Designing an antibody Fv against a bacterial NIPSNAP family protein

The target was a bacterial NIPSNAP family protein: MIVEMREYTLHAGKVPEYLRLYEREGLAIQREILGCMVGYYATEVGPAVNQVVHLWAYDSFEDRLRRRAKLAEHPGWQAYVQKMRPMLAAQSNRLMRPAPFFEEELRP

The starting antibody Fv, numbered sequentially along each chain, was: VH: QVQLVQSGAEVKKPGASVKVSCKASGYTFGDFIYNWVRQAPRQGLEWMGMIVFNFGYPRYAQKFKDRVTMTRDTSTSTVYMELSSLRSEDTAVYYCARNDLEKLPHTLDYWGQGTLVTVSS VL: DIVMTQTPLSLSVTPGQPASISCRSSESLVSSSGNNRLYWYLHKPGQPPQLLIYLASNRASGVPDRFSGSGSGTDFTLKISRVEAEDVGVYYCMQNLDFTLTFGGGTKVEIK

Folding the sequences together gives this model.
Amino acid sequence: MIVEMREYTLHAGKVPEYLRLYEREGLAIQREILGCMVGYYATEVGPAVNQVVHLWAYDSFEDRLRRRAKLAEHPGWQAYVQKMRPMLAAQSNRLMRPAPFFEEELRP
Amino acid sequence: QVQLVQSGAEVKKPGASVKVSCKASGYTFGDFIYNWVRQAPRQGLEWMGMIVFNFGYPRYAQKFKDRVTMTRDTSTSTVYMELSSLRSEDTAVYYCARNDLEKLPHTLDYWGQGTLVTVSS
Amino acid sequence: DIVMTQTPLSLSVTPGQPASISCRSSESLVSSSGNNRLYWYLHKPGQPPQLLIYLASNRASGVPDRFSGSGSGTDFTLKISRVEAEDVGVYYCMQNLDFTLTFGGGTKVEIK
Repeated sequence: MIVEMREYTLHAGKVPEYLRLYEREGLAIQREILGCMVGYYATEVGPAVNQVVHLWAYDSFEDRLRRRAKLAEHPGWQAYVQKMRPMLAAQSNRLMRPAPFFEEELRP
Repeated sequence: QVQLVQSGAEVKKPGASVKVSCKASGYTFGDFIYNWVRQAPRQGLEWMGMIVFNFGYPRYAQKFKDRVTMTRDTSTSTVYMELSSLRSEDTAVYYCARNDLEKLPHTLDYWGQGTLVTVSS
Repeated sequence: DIVMTQTPLSLSVTPGQPASISCRSSESLVSSSGNNRLYWYLHKPGQPPQLLIYLASNRASGVPDRFSGSGSGTDFTLKISRVEAEDVGVYYCMQNLDFTLTFGGGTKVEIK
């Protein structure tokens, strides 16, 4: 099992609009295709106030490639990305291993 | 505007290694896959492998897996392909090509200009 | 590995006449998303390959409408309704079903 942490930096003031758009047009599609959302957060207090952080679990690196490719080909997701991408100032990601004591909580 | 610029032509002897670079400019943040494709004289296009840029995870074509290494440098937006134990049949133009896994996953949208590698005794 | 077989190996075409290139894969190119992961490229001398068609039937940006792709599963066709001088080069089909790419052998198109 691997966990991807994704960090999106939105343009100033765009986080509320981003989250509303995601909930309406992206959330259901992404959750279905990627399979395991670990968490989805926005900065409440601290530096990086225009940042959203979301985490996804996959069975393997190959599982991530297959699921992300399937997501990118989905017509509803393509439509969402066209609307979302102008709000995005930067993005980064990292691939992580869940700590042994937490991995059991990520299994269905 | 995305541009991929490759390192210059190289002449090598059999048994040596070559390392080709491919530097991206323009849109450089995202979830990119870089592929290496070569064409020997009078031959078709041949896929050598790919690397997922953000994680440095390569996948190699079976034919090359024992001789090829693909790496990247995130600070310079550069990928590398190293081919070892060169033979005369490795004489080819080597291309890098990139796609963005977060857009429509169309393969090989952007190509480098190609790097001629000549292997001769 | 998925084997891609292109026919013919070469075409010599009178300007303004149609051309048709066939590509066959050793296994189905239908992904779990239902798309055929087949692509057509044109390789002109002195240039890197250029994407013409993606997902079997969609024209890439800036590609003239005289190019069309069709087919599904294992059998695919690229058609040029009226061949022009600028269409000369080697055409390749390529599959990317699961991030292990293979190319067809190529079809050289020339003007008579």

All structures and binding outcomes here were predicted by computation, not measured in experiments.

The first step combined D to S at heavy-chain position 31, N to I at heavy-chain position 54 and S to G at light-chain position 32, and was predicted to reduce affinity sharply from the start. Heavy-chain D31 had formed a salt bridge with target R64, and heavy-chain N54 a hydrogen bond with target N93. Serine lacks the charge and isoleucine the polar group for those bonds, but the variant could not be placed reliably, leaving the cause uncertain.

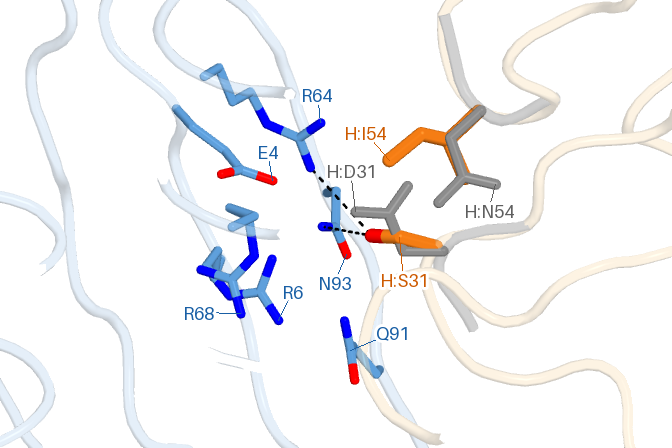
Heavy-chain D31 to S and N54 to I near target R64 and N93, with old side chains gray, new ones orange and target residues blue. Here and below, any dashes link polar atoms that lie close in one sampled model; a bond that most other predictions lack is treated as absent in the text.

Applied to the starting design, Y to Q at heavy-chain position 27 and D to Y at heavy-chain position 31 strongly disfavored predicted binding. Position 27 lost its hydrogen bond to target R85. The new tyrosine lay against target R64 and L65 and hydrogen-bonded to the arginine, but a neutral ring may have been a poor substitute for a salt bridge.

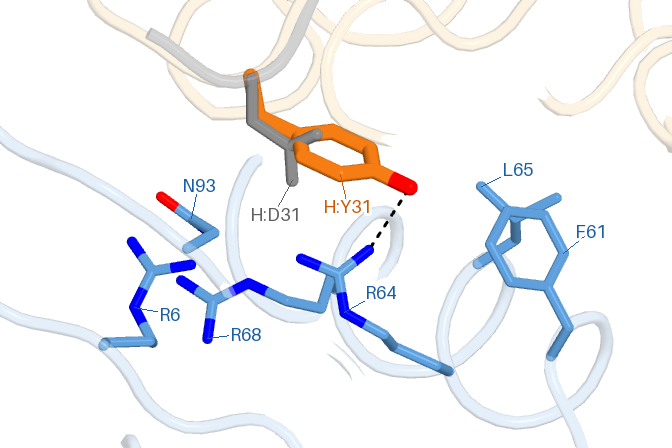
Heavy-chain D31 to Y, with target F61, R64 and L65.

Next came three heavy-chain replacements: F to T at position 29, R to Y at 59 and P to Y at 105. The prediction was much worse than for the start. The small threonine gave up packing against target A89, A90 and Q91, and position 59 lost its salt bridge to target E62. Heavy-chain Y105 met target Q78 instead of A72 and E73. Any of these shifts could have contributed.

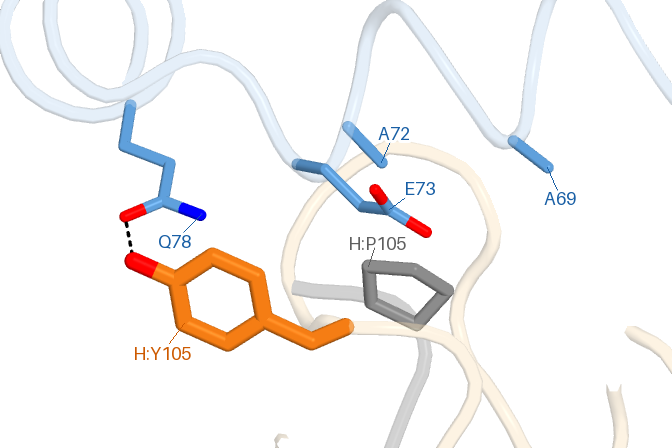
Heavy-chain P105 to Y, with target A72, E73 and Q78.

For S to R at light-chain position 33 with D to W at light-chain position 98, computed binding was far weaker than at the start. The serine had touched target K70 and hydrogen-bonded to target E73, while the aspartate had only grazed target R66. Added bulk, or positive charge near the lysine, might have interfered, but no dependable structure emerged to show it.

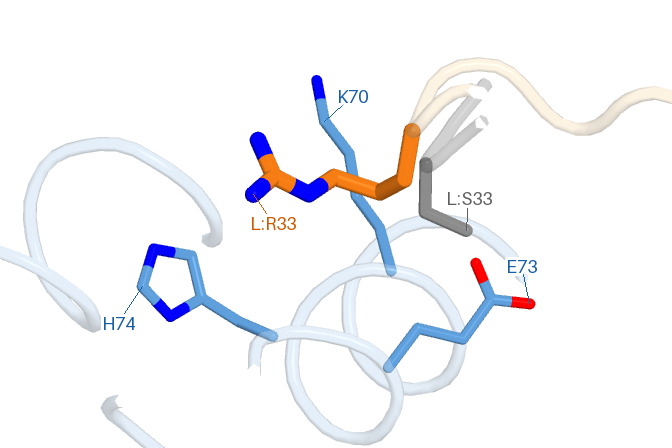
Light-chain S33 to R, with target K70, E73 and H74.

Y to F at heavy-chain position 57 with F to I at light-chain position 99 was predicted to lower affinity greatly from the start. Heavy-chain F57 still rested on target F61, while light-chain I99 kept target L65 but traded A69 for E62. Placing a hydrocarbon beside an acid may have been costly, though these modest shifts hardly explained so large a drop.

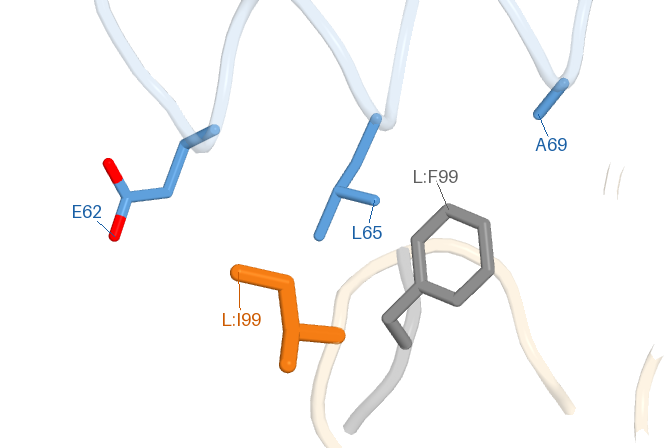
Light-chain F99 to I, with target E62, L65 and A69.

Applied alone to the starting design, D to E at heavy-chain position 31 favored predicted binding and was carried forward. Glutamate, one carbon longer, kept the salt bridge to target R64 and remained near the like-charged target E4. Elsewhere, heavy-chain E102 gained a salt bridge to target R68, while heavy-chain N54 and F55 loosened their hold on target N93. The extra reach may have let the loops settle differently without sacrificing the charge pair.

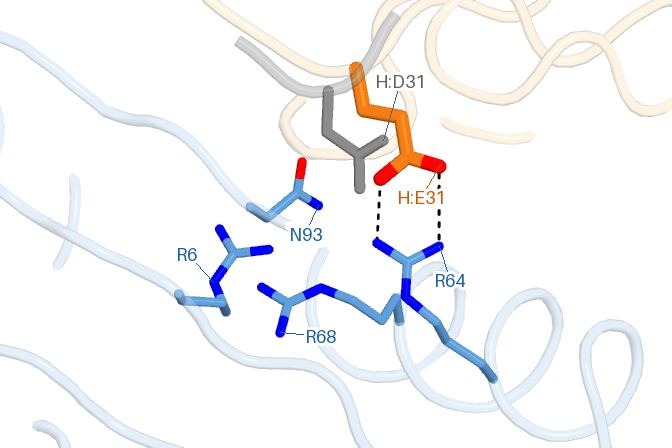
Heavy-chain D31 to E, with target R6, R64 and R68.

For E to Y at heavy-chain position 102 with H to R at heavy-chain position 106, the computed verdict was much worse than the best design so far. The arginine gained a salt bridge to target E73. However, the glutamate had bridged target R6 and R68 and hydrogen-bonded to target Q91, whereas tyrosine engaged only R68. Losing an acid between two arginines probably outweighed the gain.

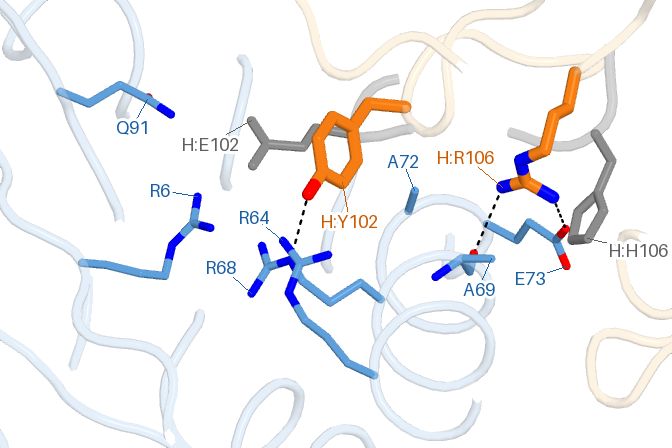
Heavy-chain E102 to Y and H106 to R, with target R6, R68, A69 and E73.

Computation for N to D at heavy-chain position 54 gave weaker binding than the best design so far. The asparagine had by then only brushed target N93, and aspartate found no stable partner. An unpaired charge at an interface can be costly, but contacts also shifted elsewhere, so the reason remained unclear.

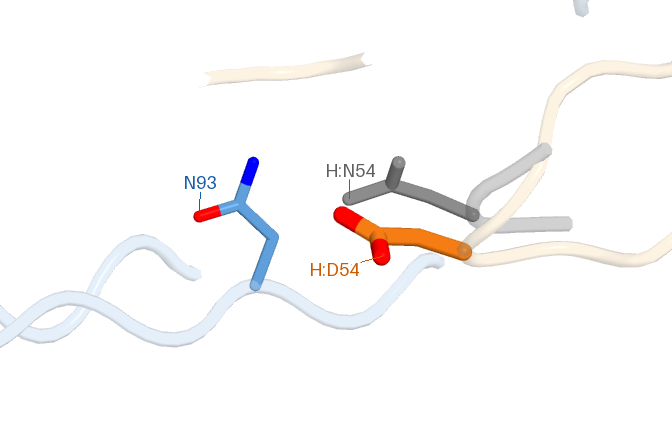
Heavy-chain N54 to D, with target N93.

Compared with the best design so far, E to W at heavy-chain position 31 and N to Y at light-chain position 35 were predicted to cut affinity steeply. Large rings displaced the salt-bridge partner of target R64 and a hydrogen-bond partner of target E73. Either loss could have mattered, but the modelled complex was too uncertain to interpret.

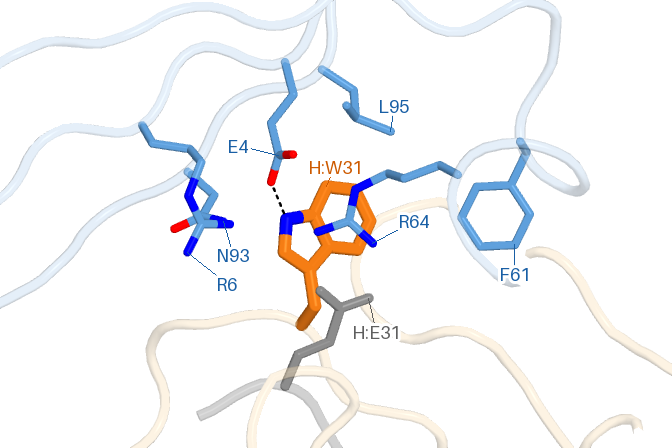
Heavy-chain E31 to W, with target E4, R6 and R64.

Applied to the best design so far, L to F at heavy-chain position 104 and R to F at light-chain position 37 favored modelled binding, and both were kept. The leucine had made no lasting contact, whereas heavy-chain F104 lay against target A72, E73 and Q78. Light-chain F37 exchanged a salt bridge with target E73 for packing, and light-chain S31 gained a hydrogen bond to that glutamate. Together, the rings seemed to cover this helical surface while leaving its acid with polar partners.

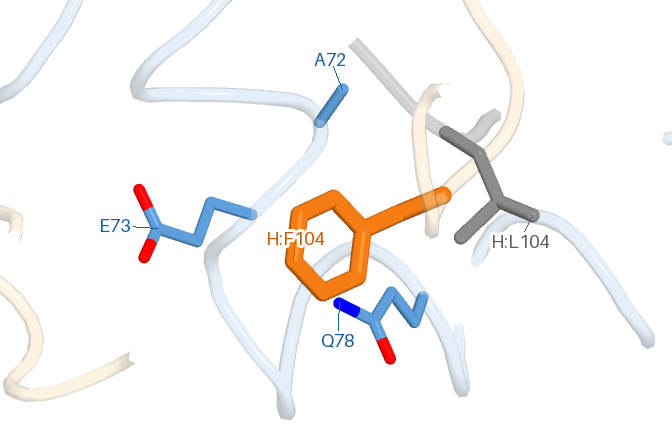
Heavy-chain L104 to F, with target A72, E73 and Q78.

The next step, F to Y at heavy-chain position 55, was predicted to be worse than the best design so far. The ring kept its contacts with target F61, R64, N93, R94 and L95 and added a hydrogen bond to target E4, while heavy-chain H106 slipped off target A69. Burying a hydroxyl strips away its water, which may have cost more than the new bond repaid.

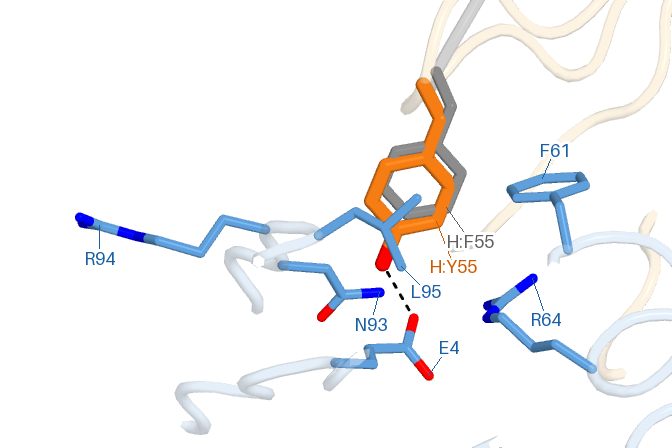
Heavy-chain F55 to Y, with target E4, F61 and L95.

With R to V at heavy-chain position 59, E to F at heavy-chain position 102 and S to A at light-chain position 31, computed binding was far weaker than for the best design so far. These nonpolar side chains erased salt bridges to target E62, R6 and R68 and hydrogen bonds to target Q91 and E73. The new ring only skimmed its neighbors, apparently offering little in return.

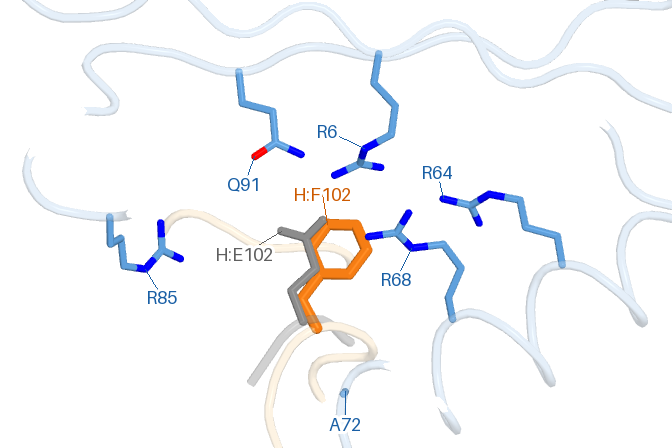
Heavy-chain E102 to F, with target R6, R68 and Q91.

Y to R at heavy-chain position 57, R to M at heavy-chain position 59 and S to Y at light-chain position 32 were predicted to leave affinity far below that of the best design so far. Heavy-chain Y57 had leaned on target F61 and, with heavy-chain R59, held target E62, while the serine had scarcely reached target K70. Disrupting the grip on E62 was a plausible cause, though no trustworthy binding arrangement was found.

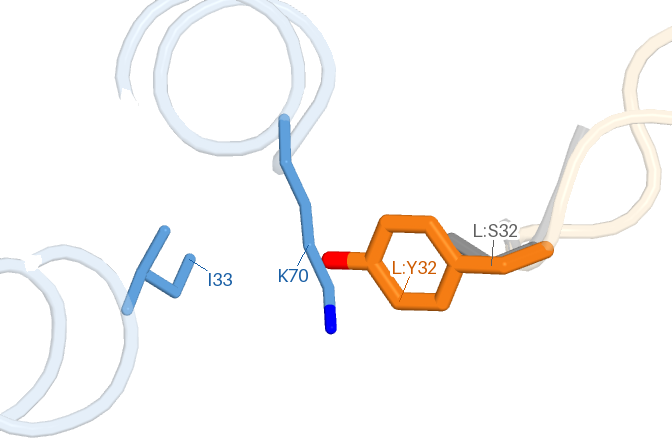
Light-chain S32 to Y near target I33 and K70, with the variant laid onto the earlier design's pose.

Added to the best design so far, F to L at heavy-chain position 32, H to F at heavy-chain position 106 and S to L at light-chain position 33 favored predicted binding, and all three were retained. Heavy-chain position 32 made no consistent contact before or after. Heavy-chain F106 extended its packing from target A69 to A72, and light-chain L33 spread from target E73 to K70 and H74. Alanines and the carbon stems of charged residues suit nonpolar partners, so broader coverage probably helped, although no replacement was tested alone.

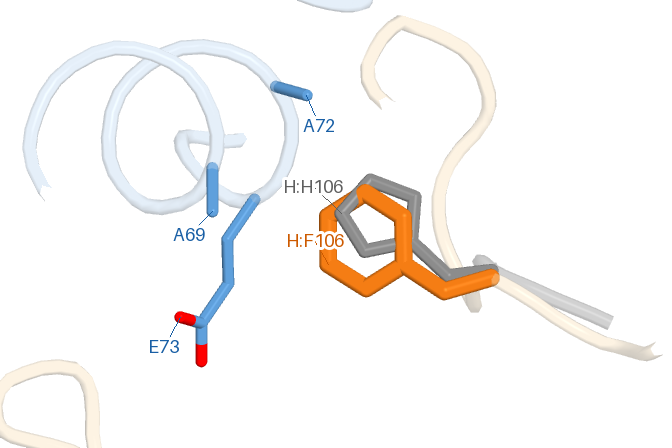
Heavy-chain H106 to F, with target A69, A72 and E73.

Another step restored three original residues: F to H at heavy-chain position 106, L to S at light-chain position 33 and F to R at light-chain position 37. The prediction was much worse than for the best design so far. A hydrogen bond and a salt bridge to target E73 returned, but these positions stopped packing against target K70, A72 and H74. This suggested that coverage mattered more here than extra polar bonds.

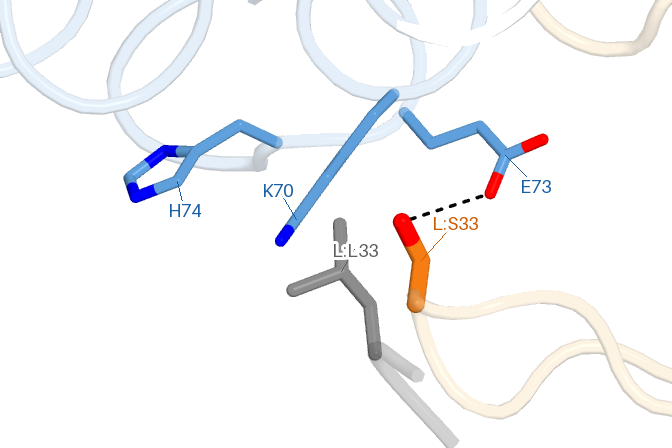
Light-chain L33 to S, with target K70, E73 and H74.

The best design overall carried heavy-chain E31, L32, F104 and F106 with light-chain L33 and F37. It had a confidently modelled interface and was predicted to bind far better than the start: VH: QVQLVQSGAEVKKPGASVKVSCKASGYTFGELIYNWVRQAPRQGLEWMGMIVFNFGYPRYAQKFKDRVTMTRDTSTSTVYMELSSLRSEDTAVYYCARNDLEKFPFTLDYWGQGTLVTVSS VL: DIVMTQTPLSLSVTPGQPASISCRSSESLVSSLGNNFLYWYLHKPGQPPQLLIYLASNRASGVPDRFSGSGSGTDFTLKISRVEAEDVGVYYCMQNLDFTLTFGGGTKVEIK

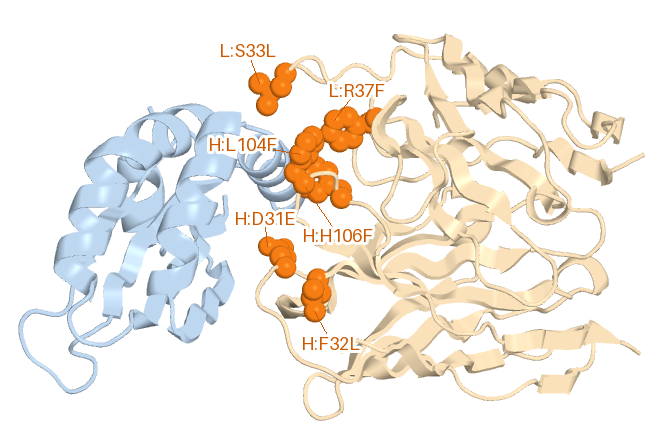
The whole final complex, with the target pale blue, the binder pale orange and side chains that differ from the start as orange spheres.

Taken together, the predictions favored acids facing the target's arginines: heavy-chain E31 for target R64, and heavy-chain E102 for target R6 and R68. They favored keeping heavy-chain Y57 and R59 as polar partners of target E62, and phenylalanines at heavy-chain positions 29 and 55 against the target strand from A90 to L95. Along target A69 to H74, they preferred nonpolar bulk from heavy-chain F104 and F106 and light-chain L33 and F37, with light-chain S31 and N35 supplying hydrogen bonds to target E73.

On their own, an acid at heavy-chain position 54 and a ring hydroxyl at heavy-chain position 55 were each disfavored. The predictions also argued against removing the charges at heavy-chain positions 31, 59 and 102, though that evidence came only from combined replacements.